The target is an arthropod collagen alpha-1(XI) chain-like protein, possibly a single domain of it: MPYDAVYVYCNMSSGGETCVFPDIHSSQMPNIPWRKEGDKTDWYSNLRGGFKITYETVGPVQMNFLRLLSQNGYQNFTYTCINSAAWFNAKSNSYDMAVKFMGENSIQFSSEQGSPKVDVLVDGCKTRKSKSETVFEIRTNKLDSLPLTDFYPIDYGLPHQAFGFEVGPVCFK

The starting antibody Fv, with each chain numbered sequentially: VH: QVQLVQSGAEVKKPGASVKVSCETSGYSLPFYEVSWVRQAPGHGLEWMGWIIPKKGSTNYAQKLQGRVTMTTDTSTSTAYMELRSLRSDDTAVYYCARNFKPIFFSDYWGQGTLVTVSS VL: DIQMTQSPSSVSASVGDRVTITCRASQGIGMYLAWFQHKPGKAPKLLIYAISNQYSGVPSRFSGSGSGTDFTLTISSLQPEDFATYYCQQGYSDPITFGQGTRLEIK

Folding the sequences together gives this model.
């Protein structure tokens, strides 16, 4: 049987990086209310409407091939919010509500000391007020930690809170 | 276009089982919850439960626990609801519905399946 | 379980009238409220979700409002096709529950 076509994006304006888009059905959600199951937070994929973020257009062998041919990788993640902090919590002046990320090989990204670096390009959700967004970028030379497969939201579950998200393509160069 | 097309009406005796099919089209079944809702004659809508096809997880109304099974077959894009040990008060129109993303509200519904339970 | 209580249970109205249907939840449900229209022999039809958002293709005469435990569906100018039974639904907590319904009849 002929193998399936591989859908990748080459960004030649950035010096020839190769990007793989996540599957649309698992990689985005509109800004909606979520509830805690058993009054506890959980990984997005364990929430009642959540799923692991998948990259089925590129099989695991092909994904690993892209890592082996590259020196660096990055991926953006956008968190949209209503009354929901994503990173900094301006009310508590702390990171107590900061989202965590799960990459490949069970590698996590968080606000904790010792965590792999998380860049926050825009932190509109810190005031926990009207509709806003927070944009994250994971940039690393530890390529077996990408792509992102899950995230752990913290600041949700109250009746007037909402969040959504969009996972960007994972890019290797 | 999203469509949910259900199997035809059924007449059953008490103690029997019924399995209603719900064939979906126009969307990717594995990623959307399917809810089942019924309406007995002269009554309002009653939620029976939901299934998330890709995860296989289910949640059934407490009063139906042990008597209901919800399944899906992704190769045929079909959801199923089986209700066992039928009683006369199970006479109702049974609906399947796709839950809106998020999973809270049903935006597309099947046409309904009348199940009559009589001795 | 969260109980949803609709009022009135029925209303008789003429084409062109403004009709208001209320729904009360037994506890706060935040934005997790929807309204459905149901005609005999037809599938239920989603009108309003998250309190006030019109679903795609729903006429602008249908509007929703409310907060906390008290919610309202308003039909600003009744049309002949609007005579039906209307249900509210909470989606905050399982079991998912509906109001008992409000039957809207032609006067």
């Amino acid at each position: 049987m002929p193998y399936d076509a591989v859908y990748v994006y080459c960004n030649m304006s950035s010096g020839g990086e190769t990007c793989v888009f996540p599957d649309i059905h698992s990689s985005q959600m509109p800004n909606i209310p979520w509830r805690k199951e058993g009054d506890k937070t959980d990984w997005y994929s364990n929430l009642r409407g959540g799923f692991k973020i998948t990259y089925e257009t590129v099989g695991p062998v092909q994904m690993n091939f892209l890592r082996l041919l590259s020196q660096n990788g990055y991926q953006n993640f956008t968190y949209t919010c209503i009354n929901s902090a994503a990173w900094f919590n301006a009310k508590s002046n702390s990171y107590d509500m900061a989202v965590k990320f799960m990459g490949e090989n069970s590698i996590q990204f968080s606000s904790e000391q010792g965590s792999p670096k998380v860049d926050v390009l825009v932190d509109g959700c810190k005031t926990r007020k009207s509709k806003s967004e927070t944009v994250f970028e994971i940039r690393t030379n530890k390529l077996d930690s990408l792509p992102l497969t899950d995230f752990y939201p913290i600041d949700y579950g109250l009746p007037h809170q909402a969040f959504g998200f969009e996972v960007g393509p994972v890019c290797f160069k | 276009q999203v469509q949910l097309v259900q199997s035809g009406a059924e007449v059953k005796k008490p103690g029997a089982s019924v399995k209603v099919s719900c064939e979906t089209s126009g969307y990717s079944l594995p990623f959307y919850e399917v809810s089942w809702v019924r309406q007995a004659p002269g009554h309002g809508l009653e939620w029976m439960g939901w299934i998330i096809p890709k995860k296989g997880s289910t949640n059934y109304a407490q009063k139906l626990q042990g008597r209901v099974t919800m399944t899906t077959d992704t190769s045929t894009s079909t959801a199923y609801m089986e209700l066992r040990s039928l009683r006369s008060d199970d006479t109702a129109v049974y609906y399947c519905a796709r839950n809106f993303k998020p999973i809270f509200f049903s935006d597309y519904w099947g046409q309904g399946t009348l199940v009559t339970v009589s001795s | 379980d969260i109980q949803m209580t609709q009022s009135p249970s029925s209303v008789s109205a003429s084409v062109g009238d403004r009709v208001t249907i209320t729904c009360r939840a037994s506890q706060g449900i935040g934005m997790y409220l929807a309204w459905f229209q149901h005609k005999p022999g037809k599938a239920p039809k989603l009108l309003i979700y998250a309190i006030s958002n019109q679903y795609s293709g729903v006429p602008s005469r249908f509007s929703g409002s409310g907060s906390g435990t008290d919610f309202t569906l308003t039909i600003s100018s009744l049309q002949p096709e609007d005579f039906a039974t209307y249900y509210c639904q909470q989606g905050y907590s399982d079991p998912i529950t509906f109001g008992q319904g409000t039957r809207l009849e032609i006067k």

All structures and binding effects here are computed estimates, and none has been tested experimentally.

Does changing VH Phe31 to Leu and VL Tyr32 to Leu raise, lower or preserve binding? It lowers predicted binding sharply. In the starting design, VH Phe31 rests against target His25 and Phe51, while VL Tyr32 covers target Pro33 and hydrogen-bonds to the backbone of Pro33 and Trp34. The mutant cannot be placed reliably on the target. Leucine may be a poor substitute for a flat ring at either or both sites.

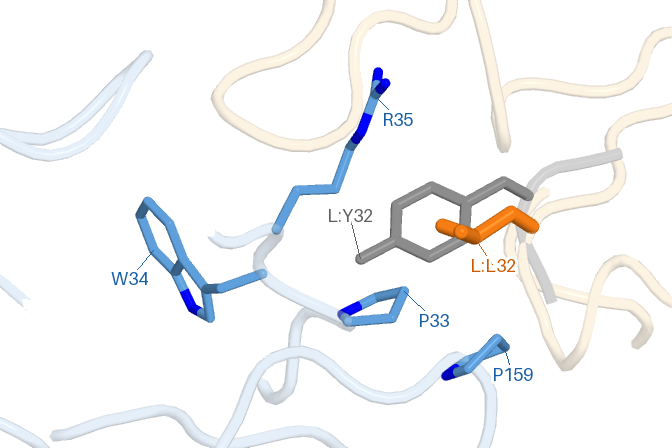
VL Tyr32 to Leu near target Pro33 and Trp34, with the old side chain gray, the new one orange and target residues blue. These views use one predicted model apiece and draw its polar contacts as dashes; a bond that most other predictions lack is treated as absent in the text.

Do VH Phe104 to Glu and VL Tyr32 to Asp favor binding or disfavor it? They are predicted to disfavor it. VH Glu104 forms a salt bridge with target Arg48, where the phenylalanine had no consistent contact. VL Asp32 pairs with target Arg35 but gives up the tyrosine's backbone hydrogen bonds, and VH Glu33 loses its packing against Arg48. The new ion pairs may not repay those losses and the cost of stripping water from charged groups.

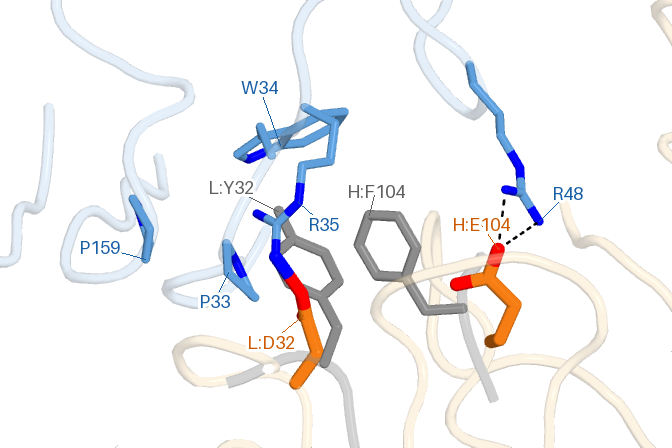
VL Tyr32 to Asp and VH Phe104 to Glu, with target Pro33, Arg35 and Arg48.

Does a mutant with VH Asn99 to Asp, VH Phe104 to Trp and VL Gly30 to Leu outperform the current lead? No, it is predicted to bind far worse. The original residues offer little direct contact: VH Asn99 grazes target Arg48, and VL Gly30 grazes target Pro159 and His160. The mutant yields no dependable complex, so crowding by the larger side chains is only a guess.

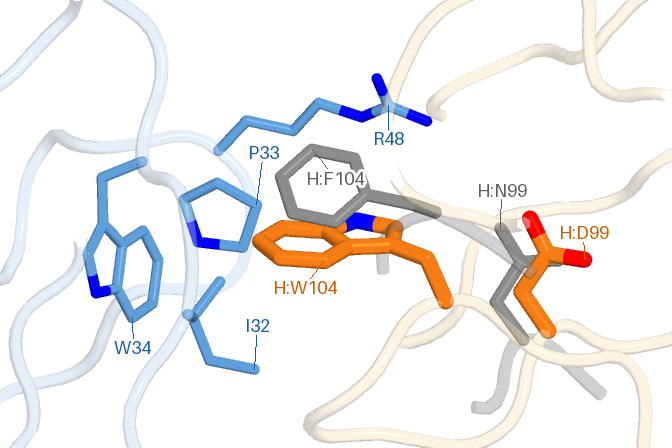
VH Phe104 to Trp and VH Asn99 to Asp, with target Ile32, Trp34 and Arg48.

Would VL Gly30 to Arg and VL Ser93 to Asp disrupt binding? Yes, modeled binding is severely disrupted. Both sit at the rim, with VL Ser93 just brushing target Arg35, yet their charged replacements leave no trustworthy binding mode. Such faint contacts do not explain the loss, though the loop may need glycine's small size or flexibility at VL position 30.

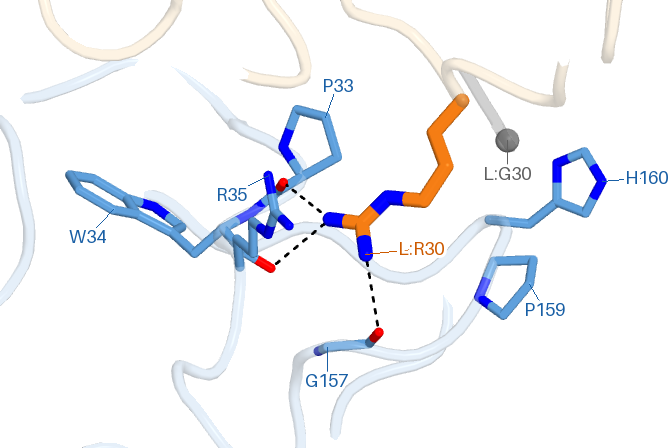
VL Gly30 to Arg, with target Arg35, Pro159 and His160.

Do VH Leu29 to Phe, VH Phe31 to Tyr and VL Tyr32 to Trp together raise, lower or preserve binding? They raise predicted binding, and this mutant becomes the current lead. VH Tyr31 keeps the contacts with target His25 and Phe51. VL Trp32 stays against target Pro33, without the former backbone hydrogen bonds, and VH position 29 has no consistent contact before or after. A broader ring may suit the proline, but no single mutation can be credited.

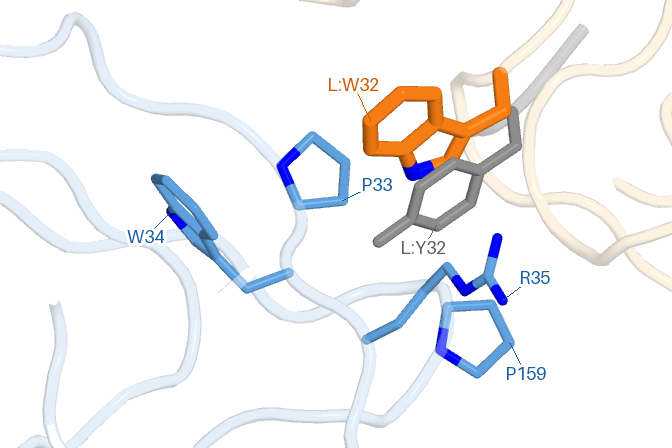
VL Tyr32 to Trp, with target Pro33, Trp34 and Arg35.

Does VH Ile103 to Gln favor binding or disfavor it? It favors binding in the prediction and is carried forward. In the current lead, this CDR-H3 isoleucine lies against target Ile32, whereas glutamine only skims target Asn31 and Pro33. The contacts do not account for the gain; perhaps a polar side chain is more comfortable in a partly exposed spot.

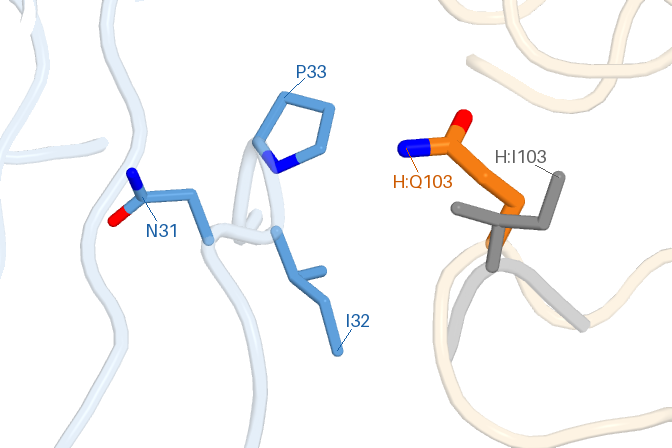
VH Ile103 to Gln, with target Asn31, Ile32 and Pro33.

Does a mutant with VH Glu33 to Trp, VH Trp50 to Asp and VH Phe104 to Leu outperform the current lead? No, its computed binding falls far short. The salt bridge to target Arg48 moves from VH position 33 to Asp50, with Trp33 now lying alongside the arginine. VH Phe104, which by now touches target Ile32, Trp34 and Gly49, gives way to a leucine reaching only Ile32, and neighboring CDR-H3 contacts rearrange. The exchanged acid and ring may fit poorly, or the smaller leucine may be at fault.

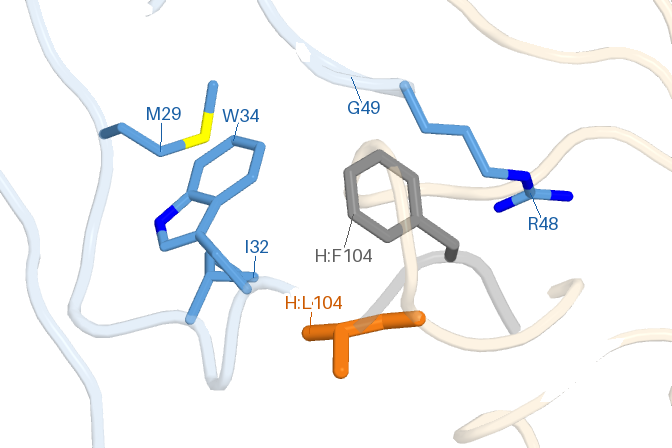
VH Phe104 to Leu, with target Ile32, Trp34 and Gly49.

Would VH Glu33 to Gly, VH Ile52 to Gly and VH Lys55 to Gln disrupt binding? Yes, predicted binding suffers greatly. In the current lead, VH Glu33 pairs with target Arg48, and VH Ile52 touches Arg48 and Phe51. VH Lys55 lies along Phe51 while hydrogen-bonding to the backbone of target Ser45, Leu47 and Gly50. The mutant finds no convincing placement, plausibly because the glycines remove packing and a salt bridge, while glutamine cannot match lysine's ammonium group.

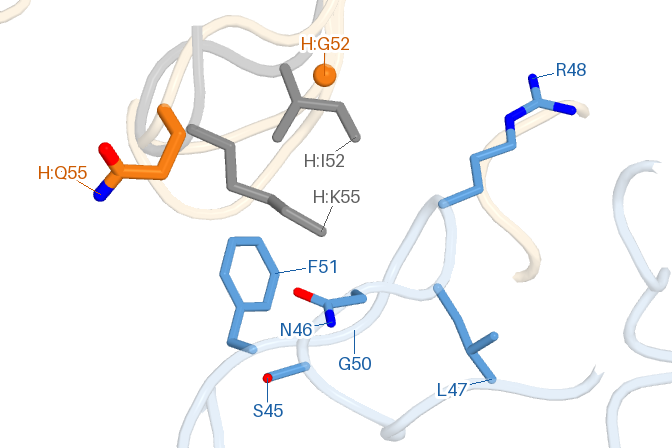
VH Lys55 to Gln and VH Ile52 to Gly, overlaid on the earlier design's pose, with target Ser45, Leu47, Arg48, Gly50 and Phe51.

Do VH Ser28 to Tyr, VH Tyr31 to Val and VH Glu33 to Arg raise, lower or preserve binding? They are expected to lower it steeply. These CDR-H1 mutations add bulk beside target His25, remove the ring that meets His25 and Phi51, and turn the partner of target Arg48 positive. No reliable complex emerges. Charge repulsion is a reasonable suspect, though any of the three could contribute.

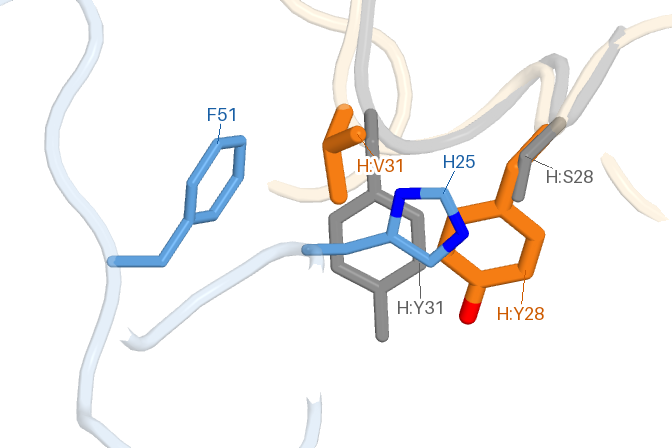
VH Tyr31 to Val and VH Ser28 to Tyr, overlaid on the earlier design's pose, with target His25 and Phe51.

Do VH Lys101 to Pro and VL Gly91 to Tyr favor binding or disfavor it? They favor modeled binding, and both join the current lead. VH Pro101 still touches target Met29 but lacks lysine's hydrogen bond to the His25 backbone. VL position 91, previously without steady contact, now hydrogen-bonds through its backbone to target Arg35. The antibody shifts, and VH Pro102 leaves target Pro30 for Ile32 and Trp34, adding a backbone-to-backbone bond with Arg35, while VH Phe104 and VL Trp32 let go of Ile32. Proline may stiffen CDR-H3 in a useful shape, but the two mutations' effects cannot be separated.

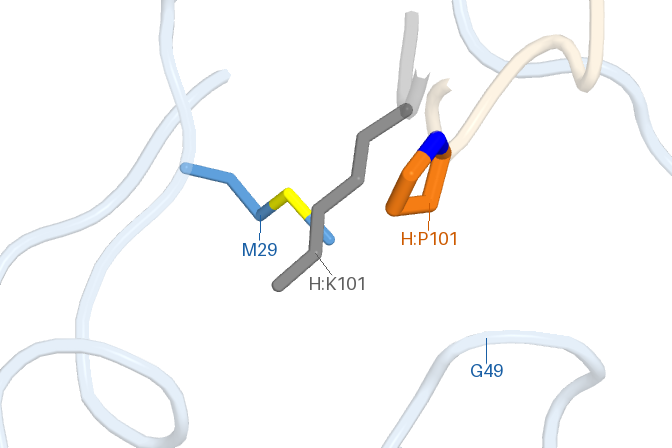
VH Lys101 to Pro, with the old binder overlaid on the new pose, beside target Met29 and Gly49.

Does a mutant with VL Gly30 to Tyr and VL Ile96 to Tyr outperform the current lead? No, its predicted binding is much weaker. VL Tyr30 gains contact with target Pro159, and VL Tyr96 presses against and hydrogen-bonds to target Arg48, where isoleucine merely grazed Arg35. However, VH Glu33 loses its packing against Arg48, VH Pro101 leaves target Met29, and VH Pro102 loses its bond to Arg35. The added rings seem to displace more valuable interactions.

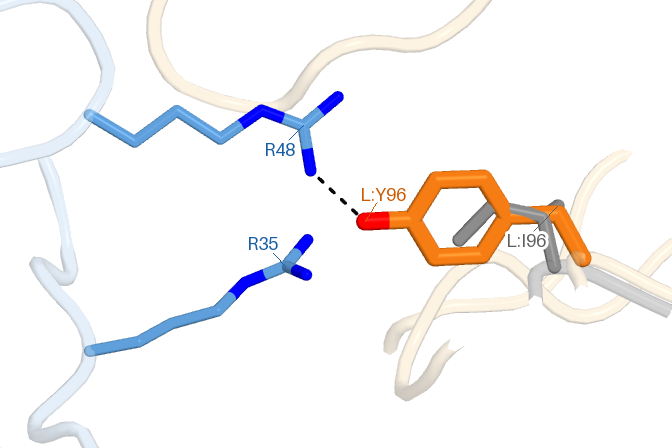
VL Ile96 to Tyr, with target Arg35 and Arg48.

Would VL Tyr92 to Leu combined with VL Ile96 to Tyr disrupt binding? Yes, a large loss is predicted. VL Leu92 makes a backbone hydrogen bond to target Arg35, which the tyrosine scarcely reached, and VL Tyr96 again bonds to target Arg48. VH Pro102 again loses its bond to Arg35, and VH Gln103 loses its packing against target Pro33. Suspicion falls on the recurring VL Tyr96.

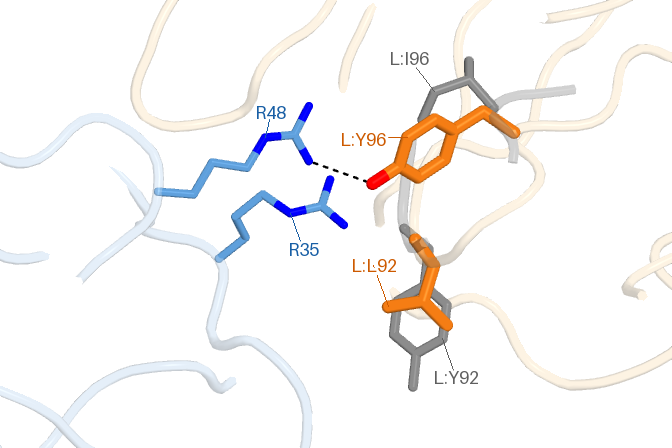
VL Tyr92 to Leu and VL Ile96 to Tyr, with target Arg35 and Arg48.

Does VL Ile96 to Tyr alone raise, lower or preserve binding? It lowers computed binding greatly. The hydrogen bond to target Arg48 appears, as does one from the VL Tyr92 backbone to Arg35, but VL Asp94 loses its salt bridge with Arg48 and VH Pro101 leaves target Met29. This mutation is thus harmful by itself. The lost contacts vary among the mutants carrying it, suggesting that its bulk unsettles the surrounding interface.

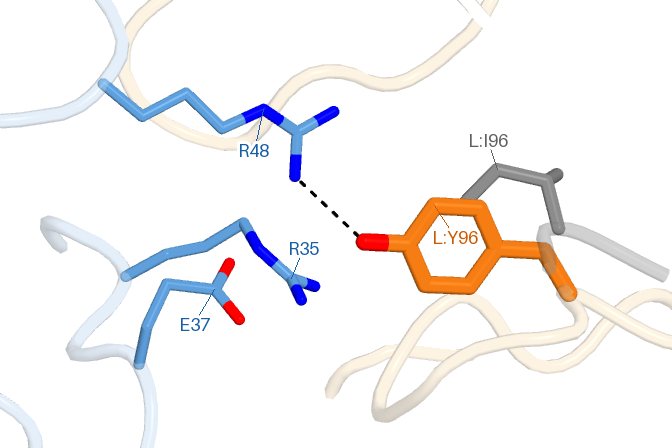
VL Ile96 to Tyr, with target Arg35, Glu37 and Arg48.

Does VH Lys54 to Leu favor binding or disfavor it? It strongly disfavors predicted binding. Both side chains lean on target Phe51, and VH Phe104 even gains contact with target Arg35, so the contacts leave the result unexplained. Lysine's charge may provide a longer-range attraction, possibly to target Glu56.

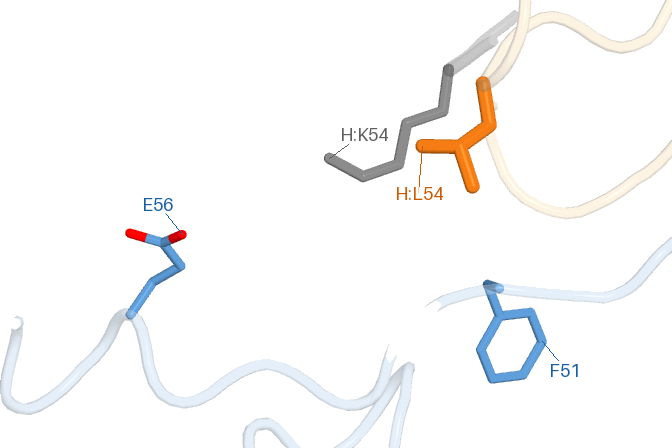
VH Lys54 to Leu, with target Phe51 and Glu56.

The best design overall carries VH Leu29 to Phe, Phe31 to Tyr, Lys101 to Pro and Ile103 to Gln, with VL Tyr32 to Trp and Gly91 to Tyr. It is predicted to bind far better than the starting antibody, through a confidently modeled interface.

Its sequence: VH: QVQLVQSGAEVKKPGASVKVSCETSGYSFPYYEVSWVRQAPGHGLEWMGWIIPKKGSTNYAQKLQGRVTMTTDTSTSTAYMELRSLRSDDTAVYYCARNFPPQFFSDYWGQGTLVTVSS VL: DIQMTQSPSSVSASVGDRVTITCRASQGIGMWLAWFQHKPGKAPKLLIYAISNQYSGVPSRFSGSGSGTDFTLTISSLQPEDFATYYCQQYYSDPITFGQGTRLEIK

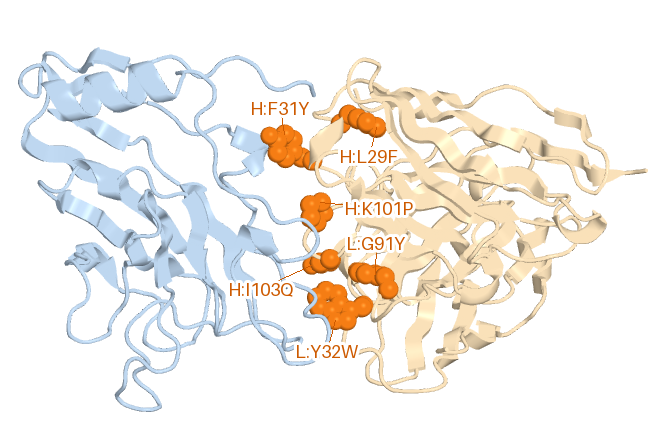
The final complex, with the target pale blue, the binder pale orange and side chains that differ from the start as orange spheres.

On this mostly loop-built site, the predictions favor aromatic rings at VH position 31, against target His25, Ser26 and Phe51, and at VL position 32, against target Pro33, Trp34 and Arg35. They favor a largely nonpolar CDR-H3, with VH Phe100, Pro101 and Pro102 covering target Met29, Pro30, Ile32 and Trp34. Hydrogen bonds complete that patch, from VH Gln103 to the target Pro33 backbone and from the backbones of VH Pro102 and VL Tyr91 to target Arg35.

Target Arg48 appears best served by acids at VH Glu33 and VL Asp94, with rings at VH Trp50 and Phe104. Around target Phe51, the predictions favor keeping VH Ile52, Lys54 and Lys55, the last also bonding to the target backbone.

The clearest things to avoid are tyrosine at VL position 96 and leucine at VH position 54, each unfavorable alone. Combined mutants also caution against enlarging VL Gly30, replacing VH Glu33 or removing the rings at VH position 31 and VL position 32. An added hydrogen bond or salt bridge is no assurance of better predicted binding, so weigh it against the contacts it displaces.